Redesigning a minibinder against a YciI family protein

The target is a bacterial protein of the YciI family, and the sequence used here may be just one domain of it.

Target sequence: MFILISEYLKPVDEVDRFYAQHAAFLAKHYGSGRVLGSGRRNPPSGGIILAKGESRREIEEIFREDPFVMNDCARYSIFEFNPNPPPRRQPQLDDWLNAPVSGDEGGQSKGANDGDR

The binder is a small helical protein of 94 residues.

Starting design: SKLEELRRRLVEAVKEIYMKHGFSEEKAREAGESFADFAVSRVKQGEFSRMVVQESVHQAFIVVVDDLKDEEIEEIHKELVEAGIRIYKEIFGN

Backbone model:
Amino acid sequence: MFILISEYLKPVDEVDRFYAQHAAFLAKHYGSGRVLGSGRRNPPSGGIILAKGESRREIEEIFREDPFVMNDCARYSIFEFNPNPPPRRQPQLDDWLNAPVSGDEGGQSKGANDGDR
Amino acid sequence: SKLEELRRRLVEAVKEIYMKHGFSEEKAREAGESFADFAVSRVKQGEFSRMVVQESVHQAFIVVVDDLKDEEIEEIHKELVEAGIRIYKEIFGN
């Protein structure tokens, strides 16, 4: 399990130019089950993302494609940890950890719902 | 209350935007509720800003991600942000 902590590298106005693309990027990884949760840091100097993956390298490769990273708006620090086994974790975490990541093998939405989405 | 009015108006505005882009009323309403619930939650905590509205857009994007086309992302995002800021200012005077 991975914790990604981002720091903004540019003023909010410049970061904001890529926020729509960043939000769509995260939404795809929420939809696949890759991301469990995310949020703005308090104070708002970046964000935090909770993700699963097979390795640190896999997570690094995926999040290198974050529009914020690609446009030098943010940088991630990535921390891997092993959640304690039950009963020291909630069942919902187990459900998410044990669920496969979907869409890795061509489960992409085909835009088939143009008239009825 | 102003928070109830905020929620109701955000749900309706977001729903109308998604329906304009070809989403079903049910999916558009679900996206609108997700947007509005997040925004109201932050306003209850004393927070409102363009960033809160952008985070609310992200909540709506999660609802519709399987049907969201890459070429409409920027336009929908812009429309949702403008609506969220406008409605907040109309209710709270900022």

The site centres on a target helix running through Tyr19, Ala20, Ala23, Ala24, Ala27 and Tyr30. It also takes in Arg40 on a strand and Arg117 at the end of the chain. The binder's third and fourth helices lie against the target helix, while its loops meet Arg117. Every structure and binding outcome here is computed, and none is measured. Each round makes one change to the running best, which at first is the starting design.

Round 1. How would H21F change the binder's engagement with the target? Prediction: it strengthens engagement. In the binder's first helix, both His21 and Phe21 hydrogen-bond to target Arg117 through the backbone. Elsewhere, binder Lys69 comes to rest against Arg117, and binder His58 loses a hydrogen bond to the backbone of target Ala23. The ring makes no new target contact, so the gain has no clear explanation. H21F is carried forward.

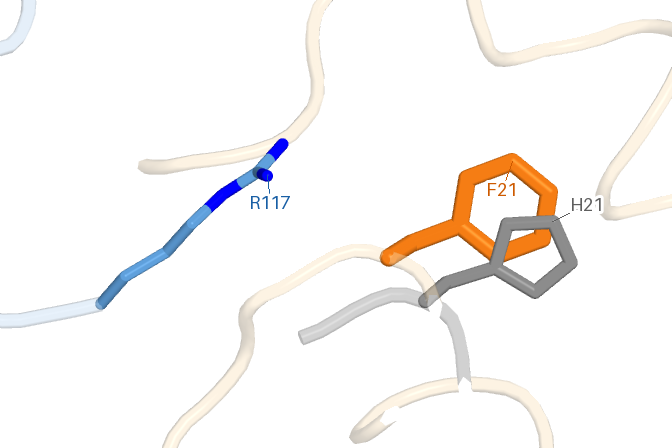
H21F near target Arg117, with the old side chain in gray, the new one in orange and target residues in blue. Here and below, any dashes link polar atoms that lie close in one sampled model; the text goes by what most predictions agree on, which may be fewer bonds.

Round 2. Does M51L improve binding, or is it a liability? Prediction: it's a liability. Met51, in the binder's third helix, lies against target Arg40 and Pro44. With leucine, the model finds no reliable placement for the binder. Both side chains are hydrophobic, so methionine's longer, more flexible chain may be what suits this spot. Met51 stays.

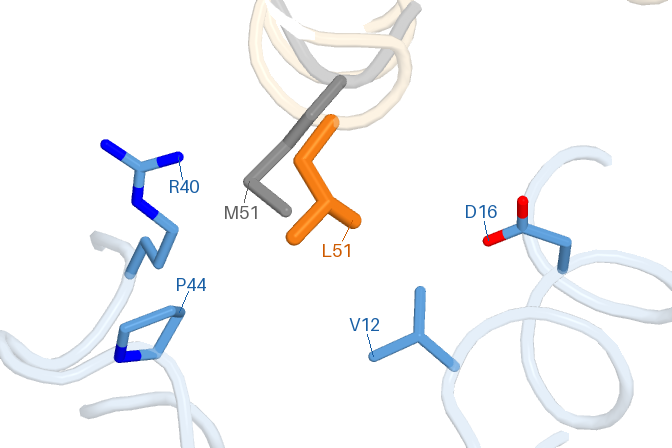
M51L with target Val12, Asp16, Arg40 and Pro44.

Round 3. Should you expect Q54R to boost binding? Prediction: no, expect a steep decline. Gln54, also in the third helix, rests on target Tyr19, whereas the arginine variant has no dependable docked position. A longer, positively charged side chain may be hard to accommodate in this region, which includes the target's own Arg40. The change is dropped.

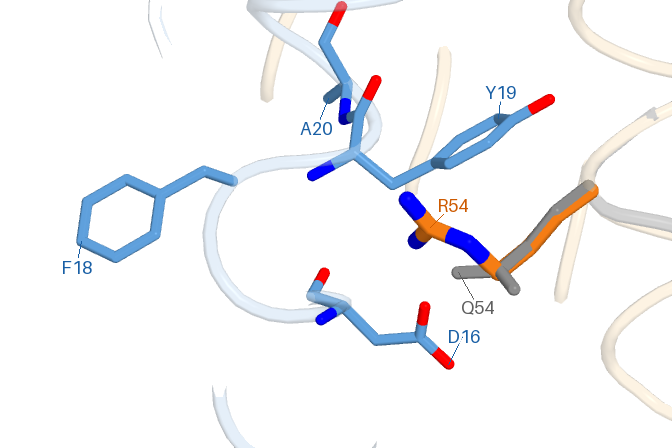
Q54R laid onto the earlier design's pose, with target Asp16, Phe18, Tyr19 and Ala20.

Round 4. After E55Q, does the binder attach to the target better than before? Prediction: no, it attaches less well. In the running best, Glu55 of the third helix forms a salt bridge with target Arg40. Glutamine keeps the shape but removes the charge, and the modelled complex becomes uncertain. This suggests that the charge pairing matters, and the change is not kept.

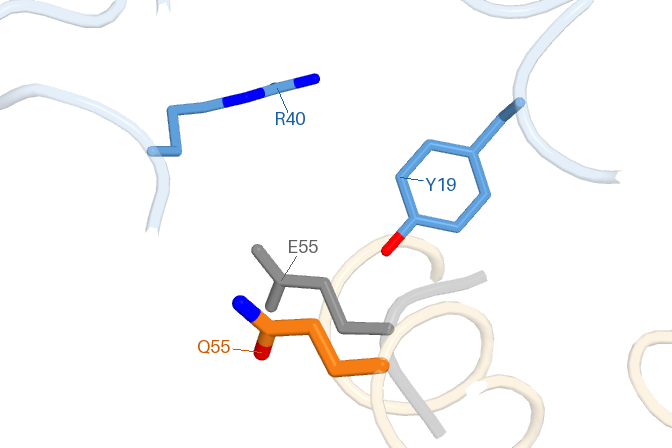
E55Q with target Tyr19 and Arg40.

Round 5. Weaker or stronger: the binder with E55D? Prediction: stronger. Asp55 keeps the salt bridge with target Arg40 and adds a hydrogen bond to target Tyr19. Binder Gln54 now hydrogen-bonds to Arg40 too, and binder His58 regains its bond to the target's Ala23 backbone. The shorter side chain seems to hold the negative charge where it can serve two partners. E55D joins the running best.

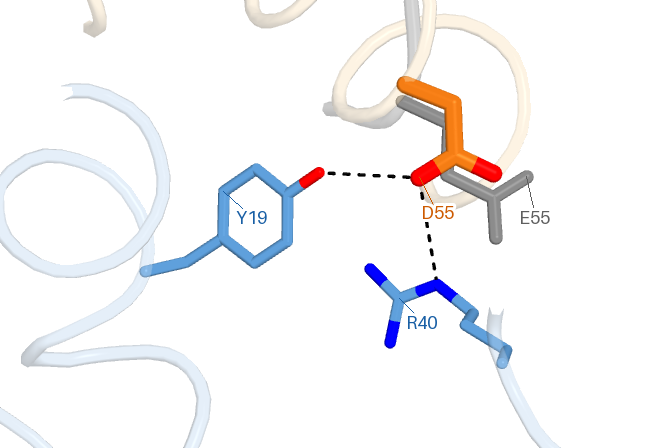
E55D with target Tyr19 and Arg40.

Round 6. What would you expect if Q54R were applied again, now with Asp55 next door? Prediction: expect much weaker binding. By now binder Gln54 lies on target Tyr19, forms a backbone hydrogen bond with it, and hydrogen-bonds to target Arg40. Arginine again leaves the binder's placement unresolved. Its side chain cannot accept a hydrogen bond from Arg40 and may repel it instead. Gln54 stays.

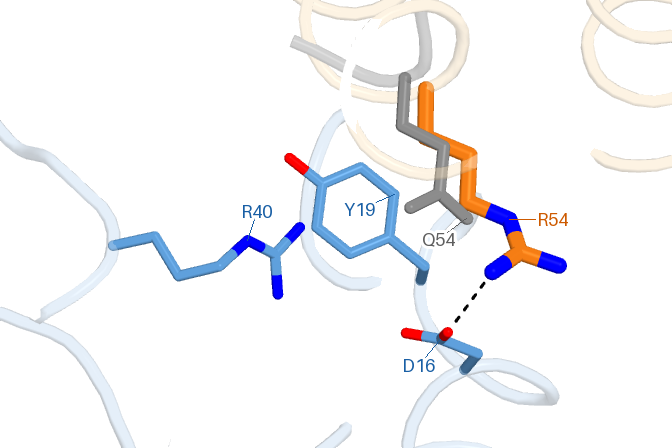
Q54R with target Asp16, Tyr19 and Arg40.

Round 7. How would F61M change engagement with the target? Prediction: it weakens engagement greatly. Phe61, in the binder's third helix, covers target Ala20, Ala23 and Ala24. With methionine, no convincing complex emerges. Alanines leave a shallow nonpolar surface, which a broad, rigid ring probably covers better than a thin, flexible chain. Phe61 is retained.

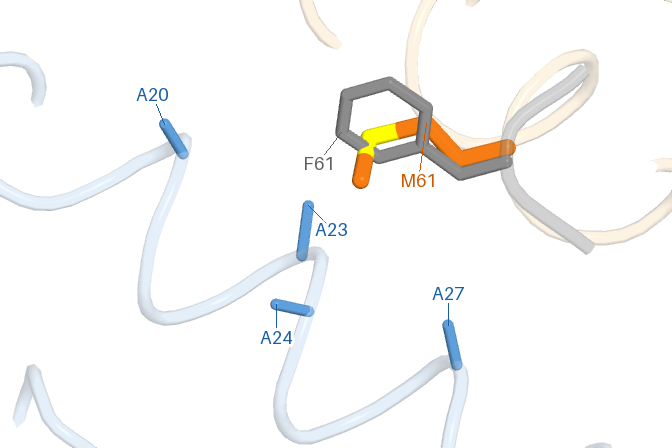
F61M with target Ala20, Ala23, Ala24 and Ala27.

Round 8. Does F23W improve binding, or is it a liability? Prediction: neither; it's about neutral. Phe23 sits in a binder loop against target Arg117, and tryptophan makes the same contact, while binder His58 loses its hydrogen bond to target Ala23. Aromatic faces pair well with arginine, and the larger ring appears to add little. The running best keeps Phe23.

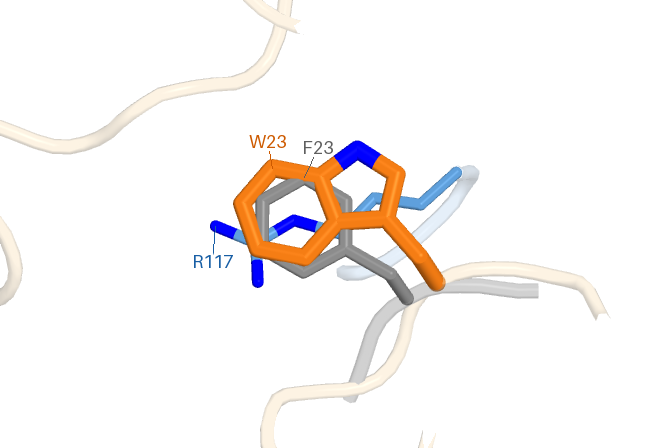
F23W with target Arg117.

Round 9. Should you expect H58W to boost binding? Prediction: no, expect a large decline. His58, in the binder's third helix, nestles among target Ala23, Leu26 and Tyr30 and hydrogen-bonds to the Ala23 backbone. The tryptophan variant cannot be placed with confidence. Its double ring is probably too bulky for this space, and the change is set aside.

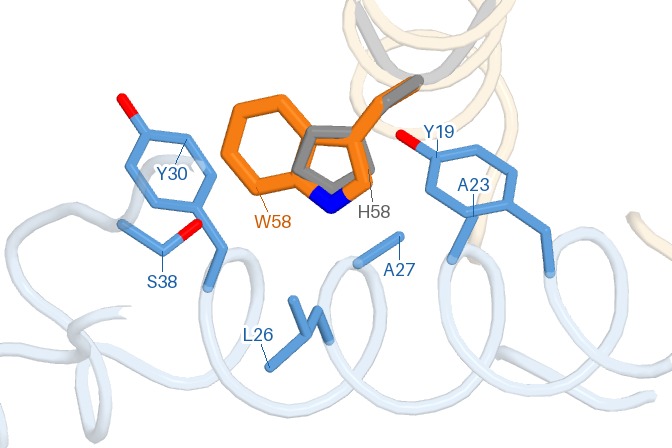
H58W with target Tyr19, Ala23, Leu26, Ala27, Tyr30 and Ser38.

Round 10. With F23D, does the binder attach better than before? Prediction: no, it attaches less well. Aspartate might seem a natural partner for target Arg117, but it makes no lasting target contact where phenylalanine did. Binder Phe21 and Ser24 also lose their hydrogen bonds to Arg117. The ring may be what holds the arginine in place for those neighbours. Phe23 stays.

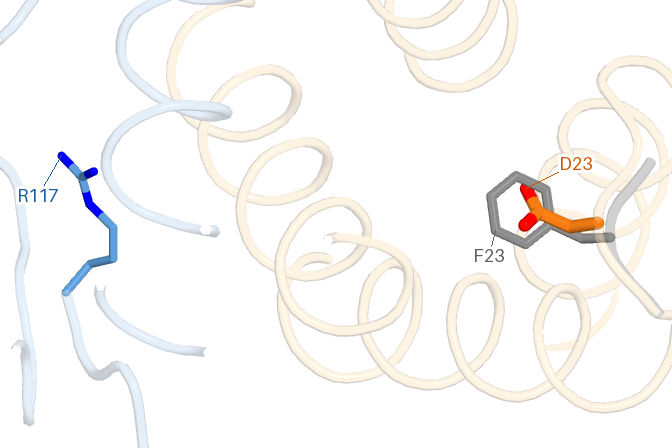
F23D with target Arg117.

Round 11. Weaker or stronger: the binder with V65Q? Prediction: weaker. Val65, in the loop after the binder's third helix, touches target Ala27 and Lys28. Glutamine keeps both contacts and also reaches target Gly31, so the contacts alone do not explain the decline. A polar amide may simply suit this patch less than a compact hydrophobic group does. Val65 is kept.

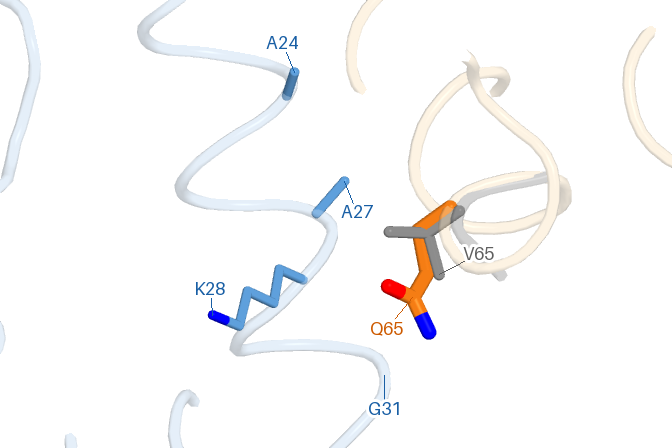
V65Q with target Ala24, Ala27, Lys28 and Gly31.

Round 12. What would you expect if E74R were applied to the binder? Prediction: expect weaker binding. Glu74, in the binder's fourth helix, both touches and hydrogen-bonds to target Gln21. Arginine keeps the contact without the bond, and the salt bridge between binder Asp70 and target Lys28 also disappears. These two losses plausibly account for the decline, and Glu74 stays.

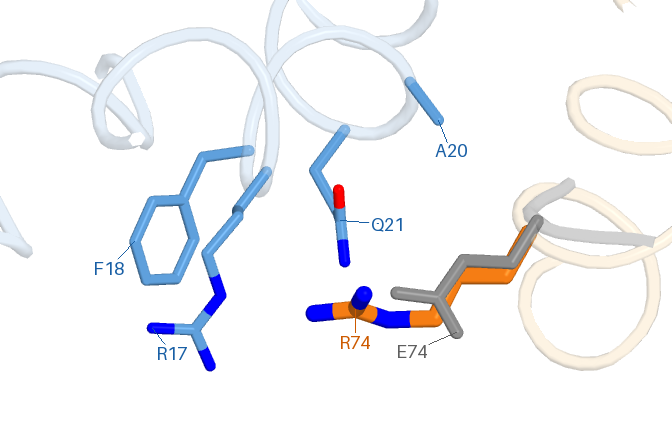
E74R with target Arg17, Phe18, Ala20 and Gln21.

Round 13. How would D67E change engagement with the target? Prediction: it leaves engagement about unchanged. Asp67, in a binder loop, lies against target Arg117 and bonds to it through the binder's backbone. Glutamate does the same, and adds a contact with target Asp116 and a hydrogen bond to the Arg117 backbone. However, binder Ser24 loses its bonds to Arg117, so gains and losses may cancel. Asp67 remains.

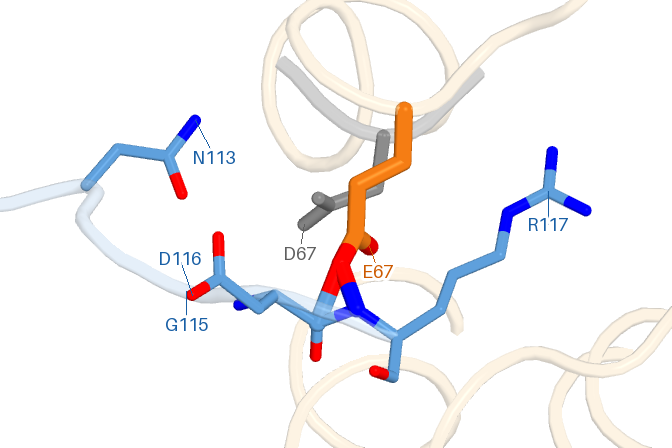
D67E with target Asn113, Gly115, Asp116 and Arg117.

Round 14. Does D55K improve binding, or is it a liability? Prediction: it's a severe liability. Lysine replaces the binder's partner for target Tyr19 and Arg40 with a positive charge, and the model no longer settles on a trustworthy complex. Repulsion from Arg40 is a likely reason, consistent with neutral glutamine faring poorly here and the reversed charge causing a large drop. Asp55 stays.

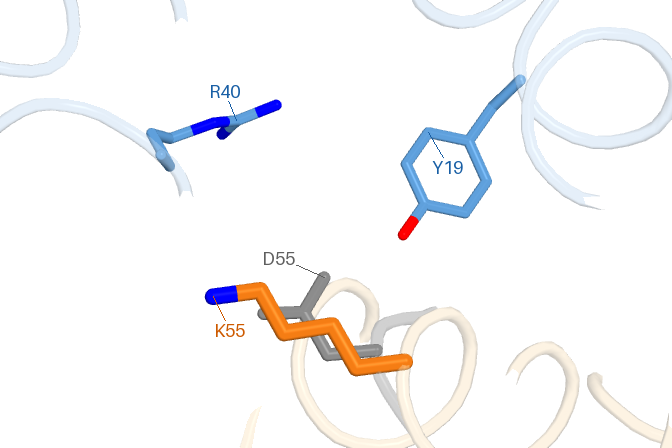
D55K with target Tyr19 and Arg40.

Round 15. Should you expect F23H to boost binding? Prediction: no, expect a decline. Histidine does not maintain phenylalanine's contact with target Arg117, and binder Phe21 and Ser24 again lose their bonds to it. Binder Gln54 picks up a contact with target Asp16, apparently too little to compensate. Position 23 seems to need a large hydrophobic ring, which the small, polar histidine does not supply. The change is dropped.

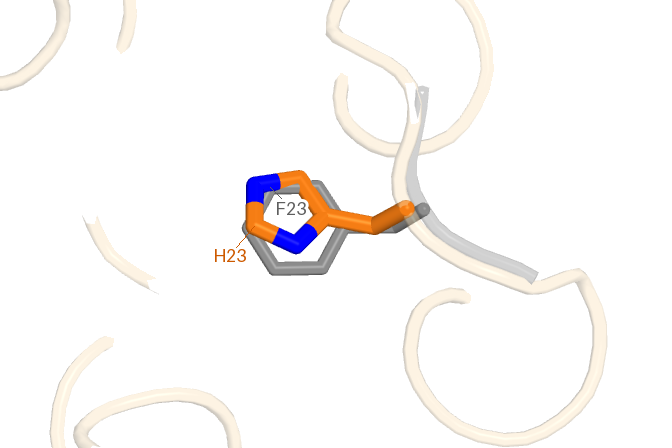
F23H, with the old binder laid onto the new pose and no target residue close enough to be drawn.

Round 16. After H77Y, does the binder attach better than before? Prediction: yes, it attaches better. His77, in the binder's fourth helix, touches only target Ala20, while tyrosine spans both Ala20 and Tyr19. Binder Gln54 gains a hydrogen bond to target Asp16, though binder His58 loses its bond to target Ala23. The larger ring probably helps by covering more of the target helix. H77Y is carried forward.

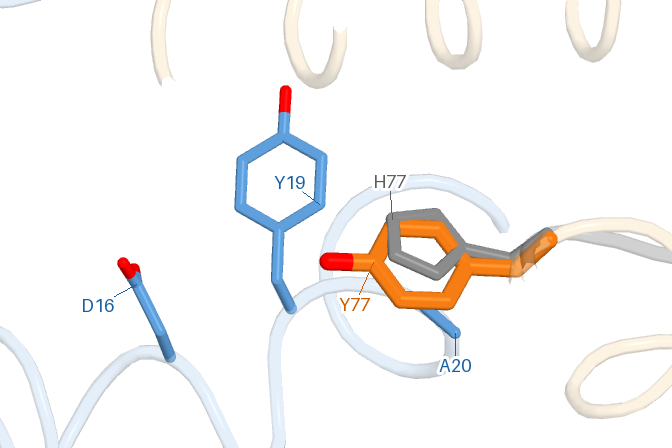
H77Y with target Asp16, Tyr19 and Ala20.

Round 17. Weaker or stronger: the binder with H58L? Prediction: stronger. In the running best, His58 contacts target Ala23, Leu26 and Tyr30 but makes no hydrogen bond to the target. Leucine keeps Ala23 and Leu26 and trades Tyr30 for Ala27. Taken with the tryptophan result, this suggests a nonpolar space best filled by a medium-sized side chain. H58L is kept.

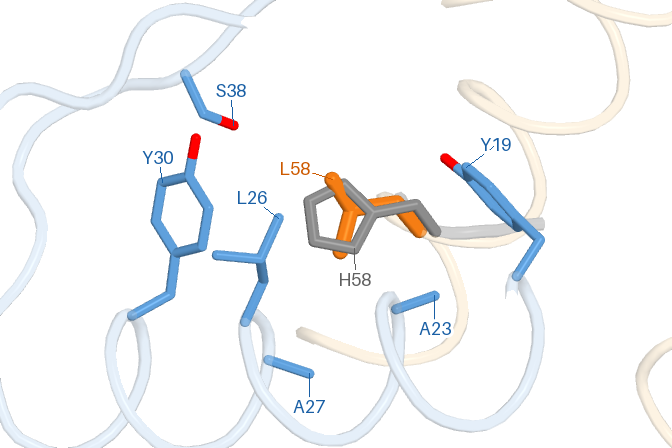
H58L with target Tyr19, Ala23, Leu26, Ala27, Tyr30 and Ser38.

The best design overall carries H21F/E55D/H58L/H77Y. It is predicted to bind far better than the starting design, and its interface is modelled with confidence.

Final design: SKLEELRRRLVEAVKEIYMKFGFSEEKAREAGESFADFAVSRVKQGEFSRMVVQDSVLQAFIVVVDDLKDEEIEEIYKELVEAGIRIYKEIFGN

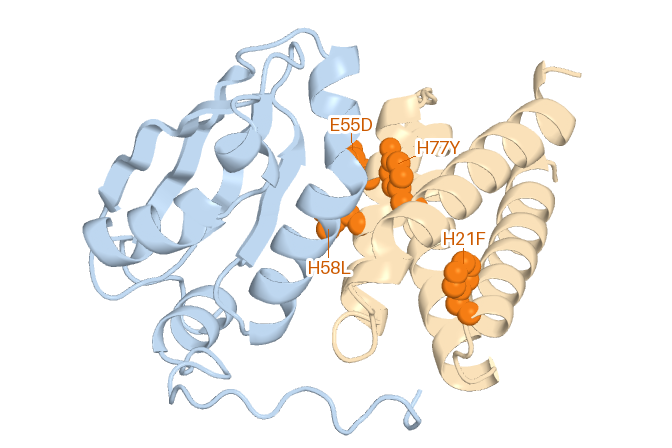
The whole final complex, with the target in pale blue, the binder in pale orange and the side chains that differ from the start as orange spheres.

What does this target want from a binder? Along its alanine-rich helix, the predictions favor well-fitted hydrophobic cover: leucine at binder position 58, phenylalanine at 61, valine at 65 and tyrosine at 77, with Ile62 and Ile73 contributing untested contacts. Around target Tyr19 and Arg40, they favor a short acidic side chain at 55, glutamine at 54 and methionine at 51. At target Arg117, they favor phenylalanine or tryptophan at 23 and accept either acidic residue at 67. Phenylalanine is also preferred to histidine at 21, for reasons that remain unclear.

The predictions argue most strongly against positive charge at binder positions 54 or 55, a bulky ring at 58 and the loss of the ring at 61. They also disfavor leucine at 51, glutamine at 55 or 65, small polar side chains at 23 and arginine at 74.